# Side-chain changes in a minibinder against a PqqD family protein

This site on a PqqD family protein posed a problem of mixed chemistry. Its helical surface combined small residues with bulky leucines and tryptophans, bordered by strands, loops and charged groups. A binder had to cover the nonpolar parts without burying polar groups unpaired.

Target sequence: MGQGYILVNKSKGEIISFAHLPASKAKELTGNPVTAAMTTWYLLSNIGDQISFIEEENVLDDYHDVTDLLIDDLIKRQLIKDDGIEVFDPNEPEIFIRRLRNTWMDCEANEER

Starting 63-residue binder: QRRRLSRSAAEILMRILESVLFDDPGITAEGLARMPFDIDDPEQALKQILNFFYRRRRARRRR

Predicted structure:
Amino acid sequence: MGQGYILVNKSKGEIISFAHLPASKAKELTGNPVTAAMTTWYLLSNIGDQISFIEEENVLDDYHDVTDLLIDDLIKRQLIKDDGIEVFDPNEPEIFIRRLRNTWMDCEANEER
Amino acid sequence: QRRRLSRSAAEILMRILESVLFDDPGITAEGLARMPFDIDDPEQALKQILNFFYRRRRARRRR
Repeated sequence: MGQGYILVNKSKGEIISFAHLPASKAKELTGNPVTAAMTTWYLLSNIGDQISFIEEENVLDDYHDVTDLLIDDLIKRQLIKDDGIEVFDPNEPEIFIRRLRNTWMDCEANEER
Repeated sequence: QRRRLSRSAAEILMRILESVLFDDPGITAEGLARMPFDIDDPEQALKQILNFFYRRRRARRRR
């Protein structure tokens, strides 16, 4: 969904994208228990690596997107639950949302105003 | 062992924690460094970090 940030791991040539998550607007990491878990787990799993937030506009084309591997690892470990994929327009299947839930974080982390 | 956060990773983690806490000025990178997180058990550390800050957020909303 629109402008946001990605994680870039320069040590491994990897990126994590939040574009296909429901809370992926301009404040993609803010208050979302799933993106918080993804980011924190990635940091804990890659200790010592050169990891930065970079605006999507600055992404390097040679980096590997490992978002699905990260999500699948979290599902395998039962740290998030997979509720499937939502496609809004079947003629544009590359525009979709992964419906993920964090079942262990005690949260109203995404407070609406 | 292998579980030491880089400086940039610690800064990214602080940005997430600040967002969850609605710009709470009582939480700083120095304050986070004092927390007894079990970084050698990364699944537990993940849960401890996020639940600690969310519980703090709920306490501030006691009305």

All structures and effects of sequence changes were inferred from computational predictions, not measured.

The starting binder relied mainly on helix 3, whose L46 and L50 lay against a patch including target A37 and W104. Binder E43, R57 and R58 formed salt bridges with target R77, E111 and D106, respectively. This design was the first lead.

## Trial 1: S6H, E43F, N51L, R58M

The S6H/E43F/N51L/R58M variant's predicted affinity for the target decreased. In helix 3, the changes removed the side chains that had paired with target R77 and D106 and hydrogen-bonded to the D106 backbone. Losing these polar links may have mattered, but the variant could not be placed reliably, so its contacts were unknown. It was discarded.

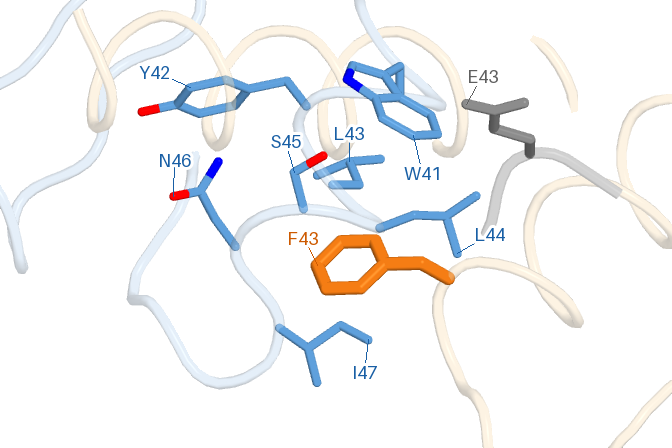
E43F laid onto the earlier pose near target W41 and L44, with the old side chain gray, the new one orange and target residues blue. In every panel, a dashed line is a polar contact in that particular model; a bond that most other predictions lack is treated as absent in the text.

## Trial 2: R2P, R15E

Per the model, R2P with R15E probably did not alter affinity. Neither binder position, in a loop and helix 1 respectively, steadily touched the target before or after, which may explain why even a charge reversal was tolerated. The current lead stood.

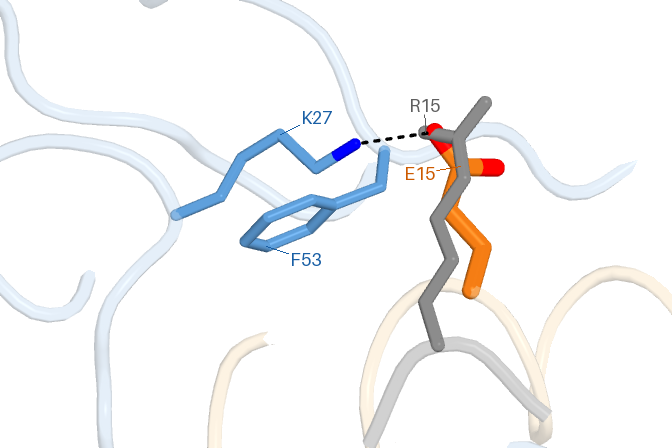
R15E, with target K27 and F53.

## Trial 3: R2K, S8E, S19G, Y54F

The R2K/S8E/S19G/Y54F variant's computed affinity probably stayed level with the current lead's. Only binder position 54, in helix 3, engaged the target. Without its hydroxyl, the ring kept target M105 and A109, left D106 and reached G31 and P33, apparently an even exchange. No change was kept.

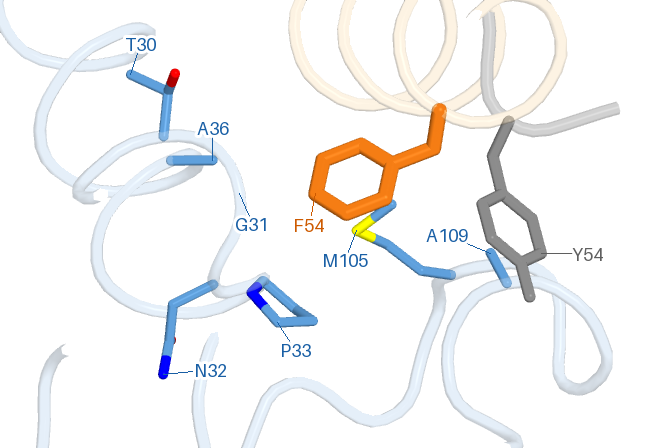
Y54F, with target G31, P33, M105 and A109.

## Trial 4: S8W, A45L

Applied to this binder, S8W and A45L were predicted to be neutral for binding and were not retained. Binder W8 found no steady partner. In helix 3, the longer L45 rested on target L44, which alanine had only grazed, but binder L46 lost target A37, possibly cancelling the gain.

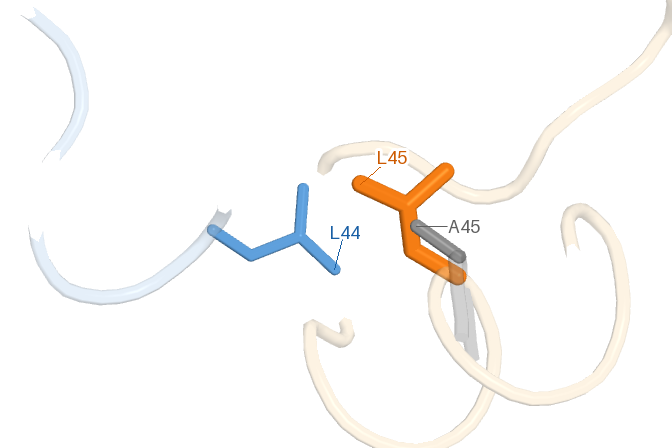
A45L, with target L44.

## Trial 5: K47M, R57Y

When introduced together, K47M and R57Y impaired modelled binding and were dropped. Binder K47 had lain against target W104, and binder R57 had paired with target E111. Tyrosine cannot form that salt bridge, and both changes removed positive charge from helix 3. Either could have been responsible, and the new binding geometry was uncertain.

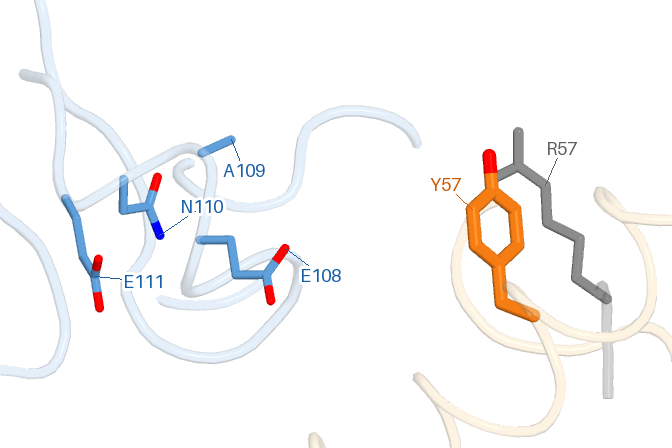
R57Y, with target E108, A109 and E111.

## Trial 6: R2Q, R58A

R2Q with R58A left the predicted stability of the complex unchanged. Binder position 2 stayed out of contact, while alanine at 58 gave up the salt bridge to target D106. That bridge seemed dispensable, as exposed ion pairs often are when water competes for them. The current lead remained.

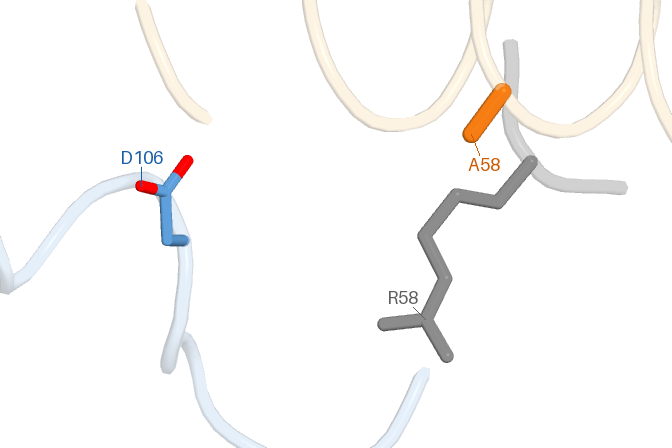
R58A, with target D106.

## Trial 7: I12A, I39N, K47R, R61V

With I12A, I39N, K47R and R61V, predicted affinity fell. Binder K47 had contacted target W104, whereas the other replaced residues had only brushed the target, binder I12 doing so at target L43 and I51. Small packing losses may have added up, but no dependable arrangement emerged to show this. The variant was set aside.

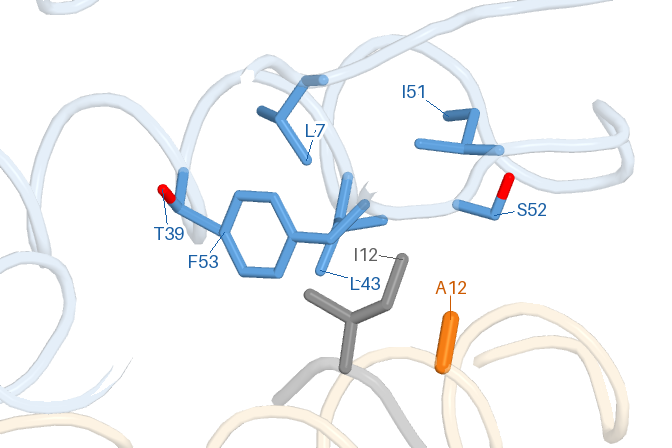
I12A, with target L43 and I51.

## Trial 8: A9S, A29V

According to the model, A9S and A29V probably left affinity as it was. Binder S9 in helix 1 grazed target L43, and binder V29 in helix 2 stayed clear. Binder F37 gained target L44 and I47 while binder L46 lost target A37, with no evident net benefit. Neither change was adopted.

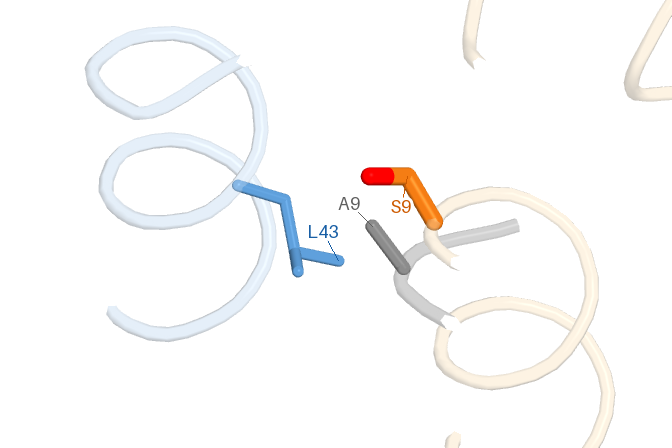
A9S, with target L43.

## Trial 9: I12Q, Y54F

The I12Q/Y54F variant's predicted affinity probably rose above the current lead's, and both changes were carried forward. Binder Q12 hydrogen-bonded to the backbone of target D49 and I51, which an isoleucine side chain cannot do. Binder F54 covered target G31, P33, A36 and M105. Elsewhere, binder V20 gained a backbone hydrogen bond to target T30 and binder R57 met target G31, while binder R58 lost its salt bridge.

Y54F had been part of a neutral set in trial 3, which pointed toward Q12 or the combination, although neither change was tested alone.

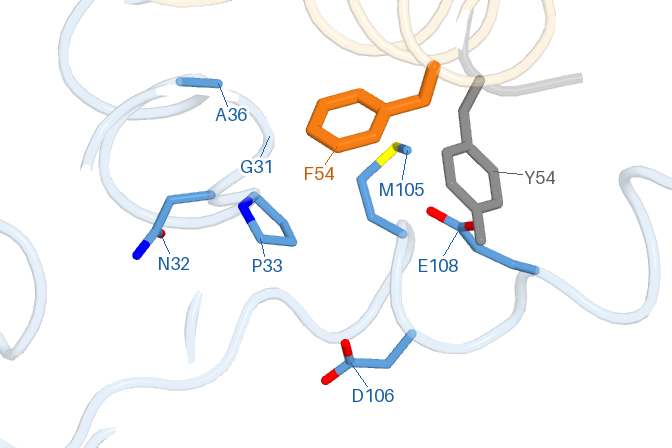
Y54F, with target G31, P33, A36 and M105.

## Trial 10: V20L, L21V, K47L, N51V

V20L, L21V, K47L and N51V were together predicted to be highly detrimental to binding and were rejected. In helix 1, binder V20 and L21 had fitted among target L29, A36, T39 and F53, with backbone hydrogen bonds to target T30 and G31. Swapping their shapes may have spoiled that fit despite preserving hydrophobicity. However, binder K47, against target W104, was also replaced, and the variant's placement was unresolved.

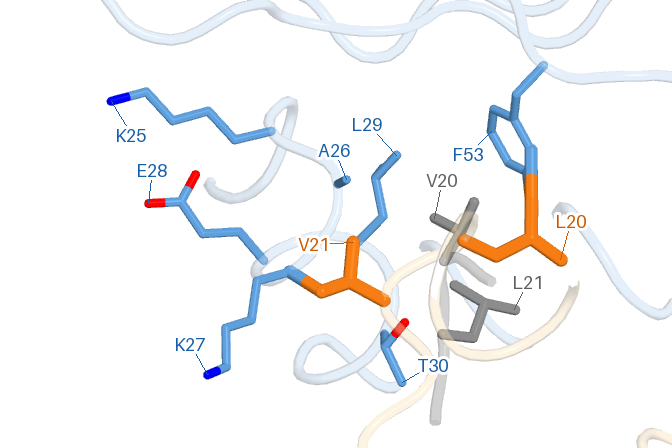
L21V and V20L, with target L29, T30 and F53.

## Trial 11: A9F, L21F

Introducing A9F and L21F improved predicted binding, and this variant became the current lead. Binder F9 spread over target L43, L44 and I47, where alanine had scarcely reached I47. Binder F21 kept leucine's contacts, including the backbone bond to target G31, and added target T35 and F53. Binder A45 gained target L44 as binder L13 eased away from target L43. The larger rings plausibly buried more nonpolar surface, though their contributions were not separated.

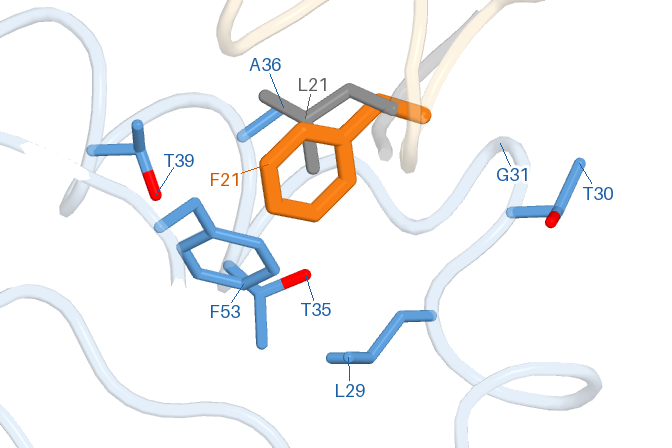
L21F, with target L29, T35, T39 and F53.

## Trial 12: P42K, L46F

P42K with L46F destabilized the modelled complex, so the current lead stood. In helix 3, K42 kept target W41, added target L44 and hydrogen-bonded to target S45, while binder F46 extended leucine's contacts to target L74. Losses elsewhere may have outweighed these gains: binder I16 left target L7, binder V20 lost its bond to target T30, and binder E43 no longer packed against target R77.

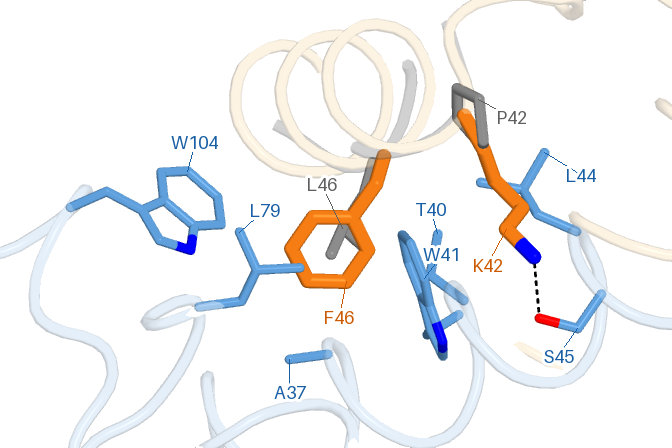
L46F and P42K, with target W41, L44, S45 and W104.

## Trial 13: L13V, P42K, L46F, R58A

The L13V/P42K/L46F/R58A variant's computed affinity increased, and all four changes were kept. Binder K42 and F46 made the same contacts as in trial 12, so the different outcome traced to adding L13V, R58A or both. Binder V13 only skimmed target L43, binder A58 gave up arginine's contact with target E111, and binder L17 gained target A36. The loss of binder V20's hydrogen bond did not recur. Smaller side chains may have let the helices settle around the larger ones.

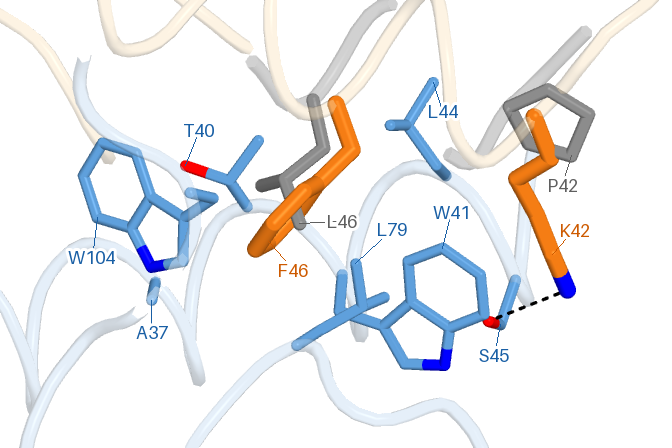
L46F and P42K, with target T40, W41, S45 and L79.

## Trial 14: E18N, D23E

Per the model, E18N and D23E probably boosted affinity, and both joined the current lead. Neither binder position, in helix 1 and the following loop, had a steady target partner before or after. The contacts did not explain this result.

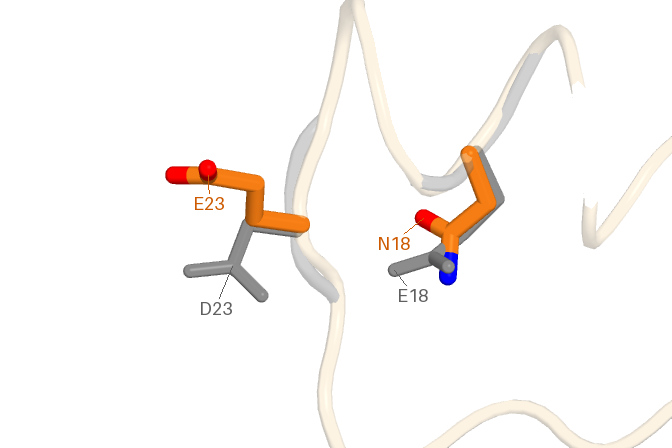
E18N and D23E, with no target residue close enough to be drawn.

## Trial 15: M14V, S19F

The M14V/S19F variant's expected affinity probably sank below the current lead's, and it was not kept. In helix 1, position 14 remained out of contact, while F19 newly reached target Y5 and F53. Binder I16 lost target I51, suggesting that the added aromatic contact came at the expense of existing packing.

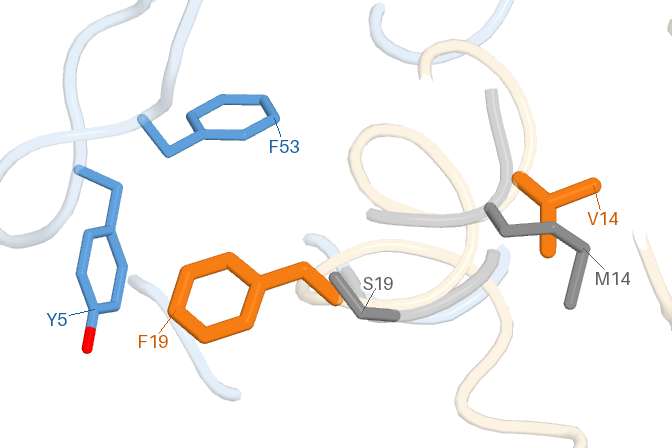
S19F and M14V, with target Y5 and F53.

## Trial 16: F21L, T28D, I39L, R57L

F21L, T28D, I39L and R57L were predicted to be detrimental to binding and were discarded. Binder L21 kept target A36 and the backbone bond to G31 but lost target L29, T35, T39 and F53. Binder loop residue 39 left target I47, binder L57 hardly reached target G31, and binder D28 had no steady partner. Thinner packing at several places was the likely cause.

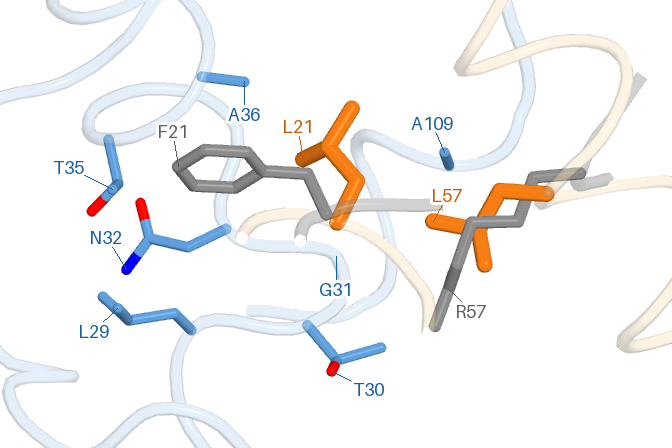
F21L and R57L, with target L29, G31, T35 and A36.

## Final design

The best design came from trial 14 and was predicted to bind far better than the start. It carried A9F, I12Q, L13V, E18N, L21F, D23E, P42K, L46F, Y54F and R58A, and its interface was modelled with confidence.

Final sequence: QRRRLSRSFAEQVMRILNSVFFEDPGITAEGLARMPFDIDDKEQAFKQILNFFFRRRAARRRR

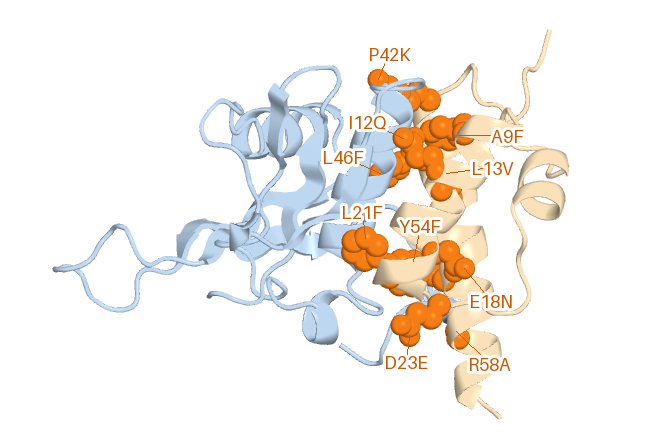
The final complex, with the target pale blue, the binder pale orange and side chains that differ from the start as orange spheres.

## What this target wants from a binder

The predictions favored broad nonpolar coverage by binder helices 1 and 3. On helix 1, this meant aromatic rings at 9, over target L43, L44 and I47, and at 21, among target L29, T39 and F53, with aliphatic residues at 16, 17 and 20. Glutamine at 12 supplied a hydrogen bond to the target backbone.

On helix 3, they favored phenylalanine at 46, against target W41 and W104, and at 54, against target P33 and M105, supported by aliphatic residues at 49 and 50. Binder K42, E43 and R55 provided polar links to target S45, R77 and D106, respectively. Binder K42 and F46 were favored only alongside the smaller V13 and A58.

The predictions disfavored sets that shrank binder residue 21, added bulk at 19 or stripped several polar partners from helix 3. Every set replacing binder K47 also fared worse. These cautions came from combined changes, so none was established for a single position.